Designing a minibinder for an actinomycete phospholipid-binding protein

This site on a PBP family phospholipid-binding protein from Actinomycetes poses a mixed chemical problem. It consists mostly of loops, where prolines and other nonpolar residues lie among positively charged arginines and lysines. A binder has to cover greasy surface while accommodating charges that are costly to remove from water.

Target sequence: MTERADAPKNRRRGDAALAWNSPNLAGPETLSLSSSDFDHEGIIPLVHASTRVGGEDVSPALTWSSVPTGTAQLLLVVEDPDAPTPLPFIHCVALLDASATSLAQGALDAGNPAAGVRVLRAGIGSGYFGPAPPKSHGAHRYVFQLFALADPLTEGPRGPALENAKPRDVLASAGGVLARARYDGFYERSA

Starting binder, a helical protein of 64 residues: MMSEADLRLLRAFLSAKRKVEEAKKKGEKLSKDEIAYAWFIIMAFAYENDIKFTEEDFDEYVRN

Co-folded model of the target and the binder:
């Protein structure tokens, strides 16, 4: 087990507004979710951080199990609850085939997503955007959240295609969560 | 109508913008860390407000 990063200076208001804490995404915490690239509550390696901070924007590998029978689609959300934005900053929203059990490194790339991955808008751009916290903030938490949905997400009758929809609208439209898991990482800029 | 949360992003945006403009006025370069932070805040603000502002637009903005 790697040494845990220090807790963020003020995680508290952002935590309440995570997708995880939205009533429409409540459900049994019965999925198993992990990464071969970092431990739960461990440090996310530089390669998975933003190119803006010297990383490569490569999404981490993820593995999960215990997807319930009746799952139509998986929803992946990556959020930074410590960002100075009004709500947690959304680093990724993606839809995955219900039959998938893993994502390789780089699977959430907007220009070349892995087979069976549908990347949607994030807080900036589409697909995976790596950690980019300011040095003055210390470590930020990056919360990887996986939701097994009984029904696939769809556009509203007059709404935009999902790829063009605002991330918070997509998250608000989700429901029927049969199972869920989260896996937390930390990233801090070196001094 | 702006919530308090919306005001937080607006204040962060104005602060980031001020830093960039002060550096340009003085002919000083921002550090890589300062540029990364400015990028994050300015791009998030533009995206939240449906303002078309590209990576190229940002790079040009901080260069001058």
């Amino acid at each position: 087990m790697t040494e845990r990063a220090d807790a963020p200076k003020n995680r508290r208001r952002g935590d309440a507004a995570l997708a995880w804490n939205s009533p429409n995404l409540a459900g049994p915490e019965t999925l198993s979710l992990s990464s071969s690239d970092f431990d739960h509550e461990g440090i996310i390696p530089l390669v998975h951080a933003s190119t803006r901070v010297g990383g490569e924007d490569v999404s981490p590998a993820l593995t999960w199990s215990s997807v319930p029978t009746g799952t139509a689609q998986l929803l992946l959300v990556v959020e930074d609850p410590d960002a100075p934005t009004p709500l947690p900053f959304i680093h990724c929203v993606a839809l995955l085939d219900a039959s998938a059990t893993s994502l390789a490194q780089g699977a959430l790339d907007a220009g070349n997503p892995a087979a069976g991955v549908r990347v949607l808008r994030a807080g900036i751009g589409s697909g995976y955007f790596g950690p980019a916290p300011p040095k003055s903030h210390g470590a930020h938490r990056y919360v990887f959240q996986l939701f097994a949905l009984a029904d696939p997400l769809t556009e509203g009758p007059r709404g935009p295609a999902l790829e063009n929809a605002k991330p918070r609208d997509v998250l608000a439209s989700a429901g029927g969560v049969l199972a869920r898991a989260r896996y937390d990482g930390f990233y801090e800029r070196s001094a | 109508m702006m919530s308090e949360a919306d005001l937080r992003l607006l204040r962060a945006f104005l602060s980031a913008k001020r830093k960039v403009e002060e550096a340009k006025k003085k002919g000083e370069k921002l550090s890589k860390d300062e540029i990364a932070y400015a990028w994050f805040i300015i791009m998030a603000f533009a995206y939240e407000n449906d303002i078309k502002f590209t990576e190229e637009d940002f790079d040009e903005y901080v260069r001058n």

All structures and all changes in binding described here are computed, and none has been checked by experiment. Each candidate is made from the running best, initially the starting binder, and replacements always refer to binder residues.

1. What does W39Y do, given that this tryptophan in helix 2 rests against target R52, I124 and F129? It is predicted to be neutral, and the running best stands. Tyrosine reaches the same residues, suggesting that a smaller aromatic ring can serve. The pose shifts, however: among other changes, binder D33 trades its salt bridge to target R189 for hydrogen bonds to target S136.

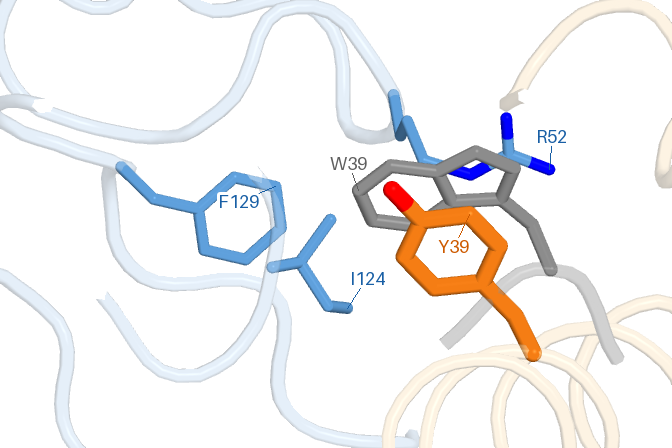
W39Y beside target R52, I124 and F129, with the old side chain gray, the new one orange and target residues blue. The close-ups each come from a single predicted structure, whose polar contacts are dashed; the description keeps to bonds found in a majority of the models.

2. How does W39T fare, with threonine replacing the ring that meets target R52, I124 and F129? Computed binding goes down. No reliable pose emerges, but a short, branched side chain probably cannot cover the surface that either ring spans.

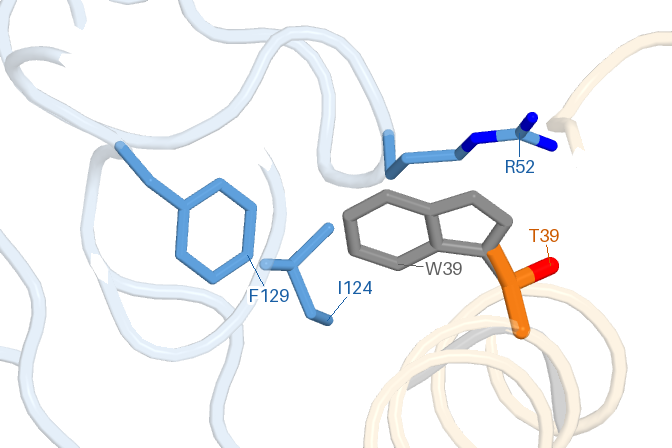
W39T laid onto the earlier pose, with target R52, I124 and F129.

3. Binder R8 in helix 1 hydrogen-bonds to the backbone of target P84, I41 in helix 2 touches that proline, and F58 in helix 3 meets target R52. What follows from R8I+I41V+F58Y? The candidate ranks worse, and its placement is uncertain. Isoleucine cannot make arginine's hydrogen bond, though any of the three replacements could be responsible.

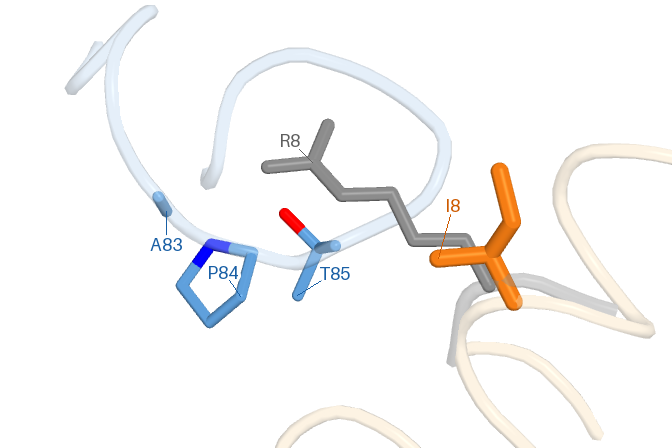
R8I laid onto the earlier pose, near target A83, P84 and T85.

4. Binder A5 in helix 1 touches target P86. In helix 2, D33 hydrogen-bonds to the backbone of target K135 and pairs with R189, while A44 grazes target T85, F89 and I124. Where does A5T+D33A+A44G rank? It scores below the running best and has no dependable pose. Losing the carboxylate or loosening the helix with glycine could each matter, but the effects are not separated.

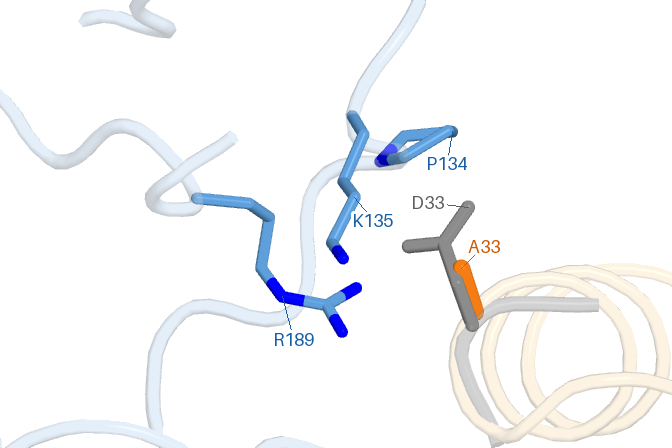
D33A laid onto the earlier pose, with target P134, K135 and R189.

5. Binder D33 and the loop residue D50 form salt bridges with target R189 and K166 respectively, and Y47 in helix 2 lies against target R121 and G123. What is the effect of D33R+Y47E+D50E? It is predicted to be deleterious. With the geometry unresolved, repulsion between the new arginine and target R189 is one possible cause, and loss of the ring is another.

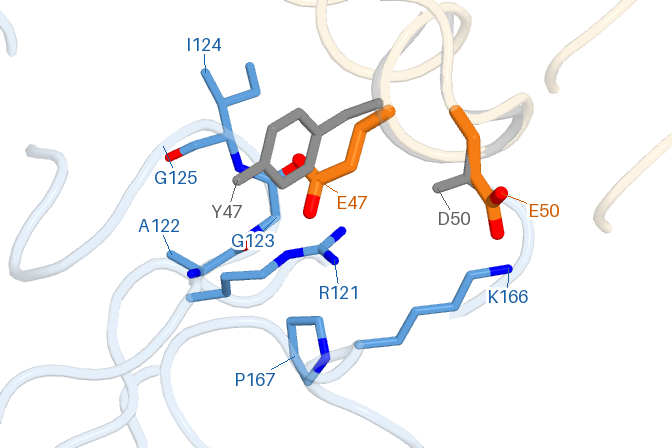
Y47E and D50E laid onto the earlier pose, near target R121, G123 and K166.

6. Binder A5 touches target P86, Y37 in helix 2 touches target P134, and E55 in helix 3 pairs with target R52. How does A5F+Y37W+E55Y compare? It is inferior by the score and cannot be placed reliably. Added bulk or the missing charge may be responsible.

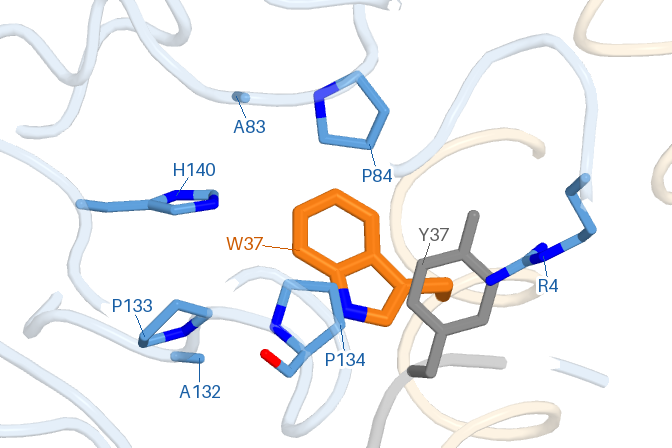
Y37W among target residues including P84, P133 and P134.

7. What happens with D33Q alone, at the aspartate that engages target K135 and R189? Computed binding goes down, and the new contacts are uncertain. Glutamine can form hydrogen bonds but is longer and uncharged, which suggests that aspartate's charge or fit matters.

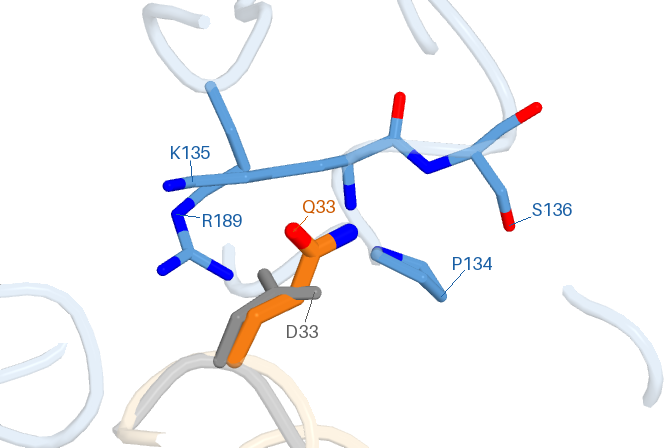
D33Q laid onto the earlier pose, with target P134, K135, S136 and R189.

8. W39D puts an acid where tryptophan meets target R52, I124 and F129. What results? The candidate ranks worse and yields no trustworthy pose. Any attraction to the arginine probably fails to repay the lost nonpolar contact.

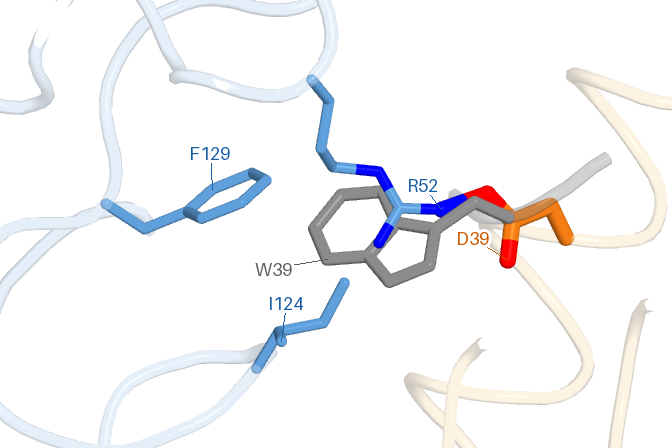
W39D with target R52, I124 and F129.

9. What does F58Y do by itself, adding a hydroxyl to the ring beside target R52? It scores below the running best. No dependable contacts are available to explain why, but this replacement may have contributed to the result of candidate 3.

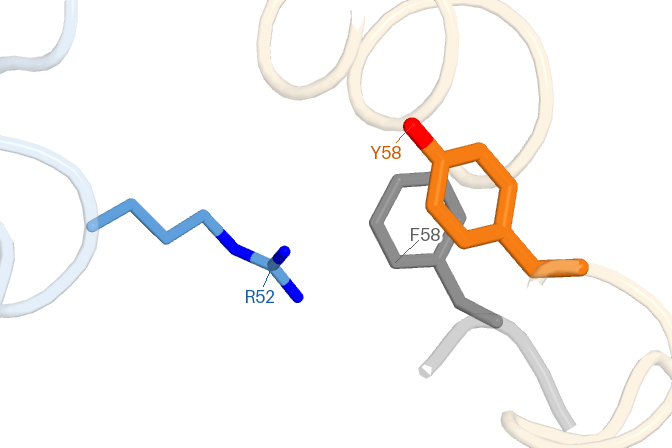
F58Y beside target R52.

10. Binder F40 in helix 2 nestles among target A83, P84, T85, F89 and F129. How does F40D fare? It is predicted to be deleterious. The pose is uncertain, but the likely cost is twofold: the ring's packing disappears, and a charge faces a largely nonpolar patch.

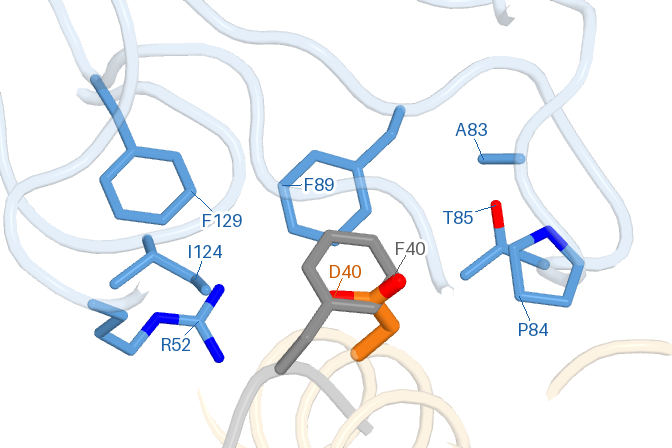
F40D with target residues including A83, P84, F89 and F129.

11. In helix 2, binder A36 touches target R52 and E48 brushes target K166, the salt-bridge partner of binder D50. What comes of A36G+E48V+D50A? Computed binding goes down, with no settled pose. Removing acids near the lysine and making the helix more flexible are both plausible causes.

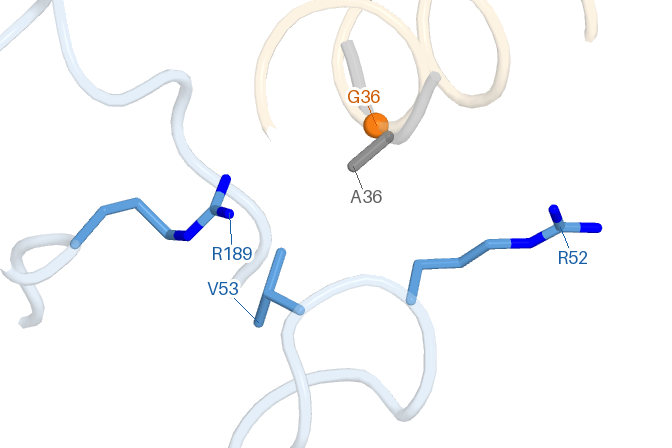
A36G laid onto the earlier pose, near target R52, V53 and R189.

12. How does D33T compare, with a short polar residue replacing the partner of target K135 and R189? It is inferior by the score, and its placement is unclear. Threonine and glutamine differ in shape but both lack charge, so the carboxylate is probably what counts.

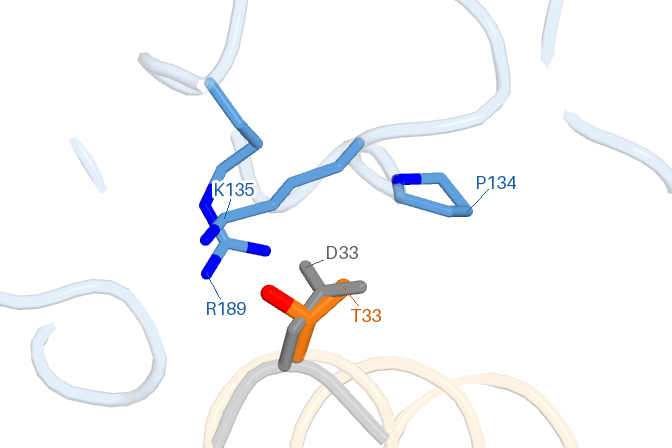
D33T laid onto the earlier pose, with target P134, K135 and R189.

13. Binder D59 in helix 3 forms a salt bridge with target R52. What does the longer acid of D59E do? It is predicted to be neutral and is not carried forward. Glutamate makes no lasting target contact, suggesting that this bridge contributes little.

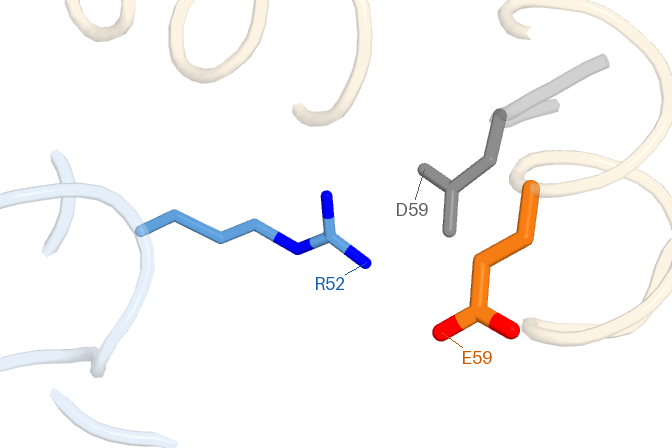
D59E beside target R52.

14. Binder R8 bonds to the backbone of target P84, Y47 meets target R121 and G123, and E55 pairs with target R52. Where does R8N+Y47F+E55K rank? It ranks worse, so the starting binder remains the running best. Lysine might repel target R52, but the pose is unreliable and no replacement can be singled out.

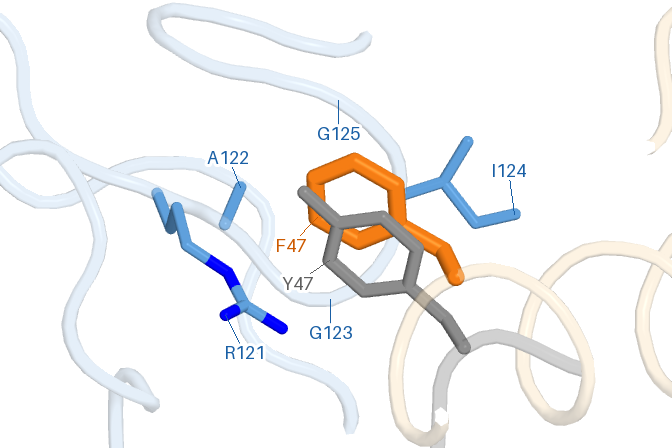
Y47F beside the target stretch from R121 to G125.

15. What follows from Y37D, which exchanges the helix 2 ring touching target P134 for a small acid? Computed binding goes up sharply, and this candidate becomes the running best. Aspartate still touches P134, and it adds a hydrogen bond to the backbone of target K135 and a salt bridge with target R189. Binder W39 also gains contact with target A132, and F40 with target P134. The likely reason is that a carboxylate complements both backbone and arginine, perhaps while letting the helix settle closer.

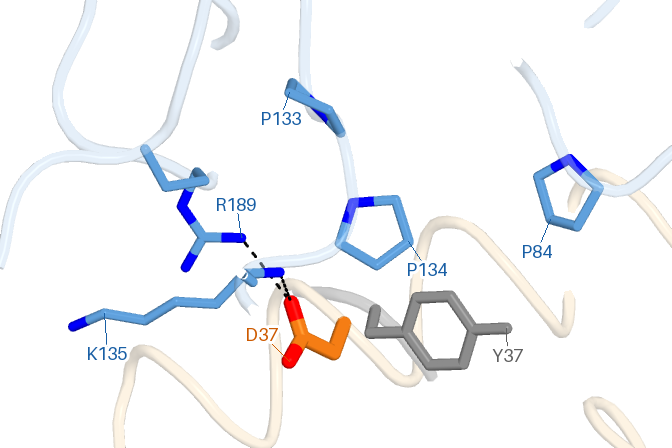
Y37D with target P84, P133, P134, K135 and R189.

16. Binder D6 in helix 1 only skims target P86. What is the effect of D6E? It is predicted to be beneficial and joins Y37D in the running best. Glutamate now rests against the proline, presumably because its extra methylene provides reach without altering the charge.

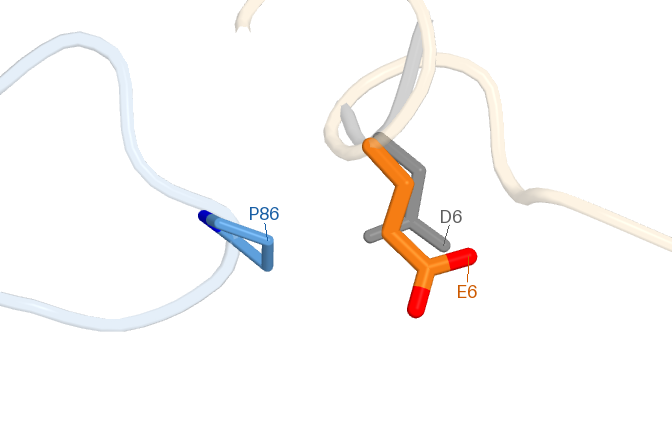
D6E beside target P86.

17. In the running best, A12 in helix 1 has no consistent target partner, E48 lies against target T85 and P86, and E55 pairs with target R52. How does A12L+E48S+E55S fare? It is superior by the score, and all three replacements are kept. Leucine reaches target P84, while both serines make only glancing contact. Binder R8 gains packing against target P84 and I41 against target P134, whereas W39 leaves target A132 and F58 leaves target R52. Better coverage of the prolines may outweigh the lost salt bridge, although no replacement is tested alone.

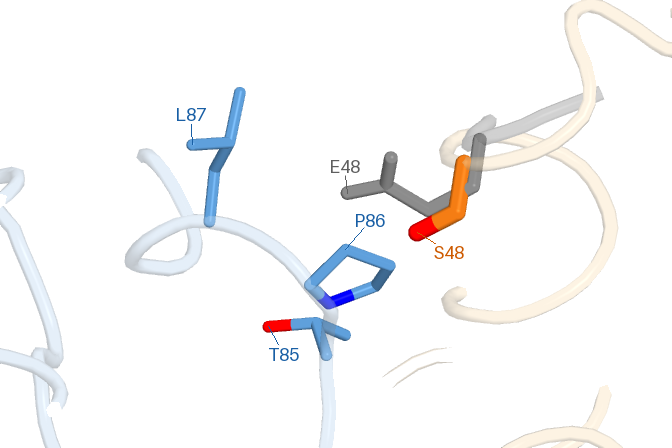
E48S with target T85, P86 and L87.

18. What does W39D do in this background, where tryptophan contacts target R52 and I124? It scores far below the running best, so tryptophan stays. Aspartate forms a salt bridge with R52 but loses I124. Binder R8, A36 and Y47 also lose their respective contacts with target P84, R52 and P167. The ion pair apparently cannot substitute for a broad ring that helps seat the binder.

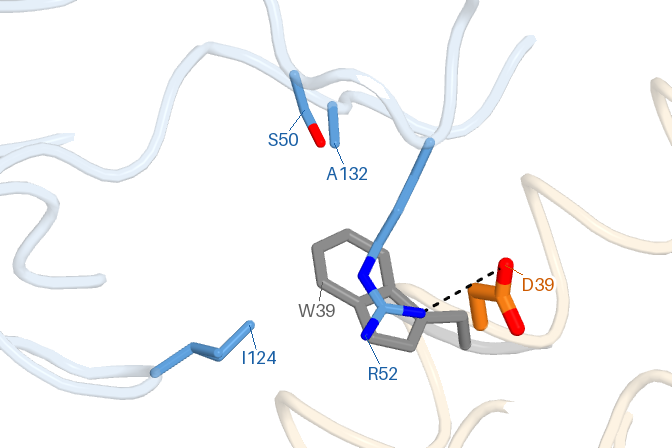
W39D with target S50, R52, I124 and A132.

The best design overall is candidate 17, which carries D6E+A12L+Y37D+E48S+E55S. It ranks far better than the starting binder, and its interface is predicted with confidence.

Final sequence: MMSEAELRLLRLFLSAKRKVEEAKKKGEKLSKDEIADAWFIIMAFAYSNDIKFTSEDFDEYVRN

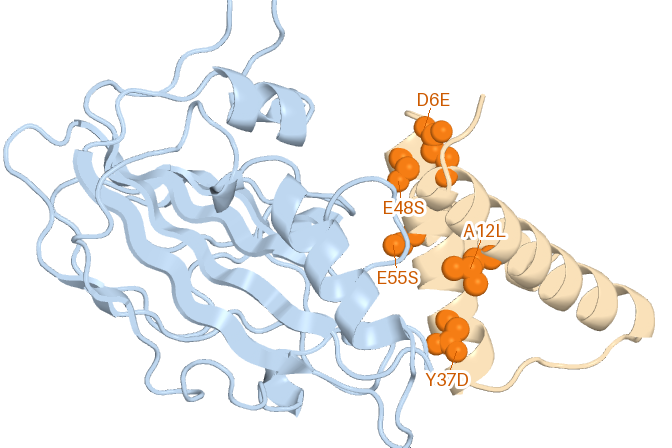
The final complex, with the target pale blue, the binder pale orange and side chains that differ from the start as orange spheres.

The predictions favor an interface carried by binder helix 2. Positions 33 and 37 suit aspartates directed at target K135 and R189. Position 39 suits an aromatic ring against target R52 and I124, and position 40 a large nonpolar side chain against target A83, F89 and P134. Helix 1 appears to help through side chains long enough to reach the target's prolines: glutamate at 6 and, less certainly, leucine at 12. The helix 3 salt bridges to target R52 seem individually dispensable. The predictions argue against removing the charge at 33, putting small polar or acidic residues at 39 or aspartate at 40, and, at least in the starting binder, placing tyrosine at 58.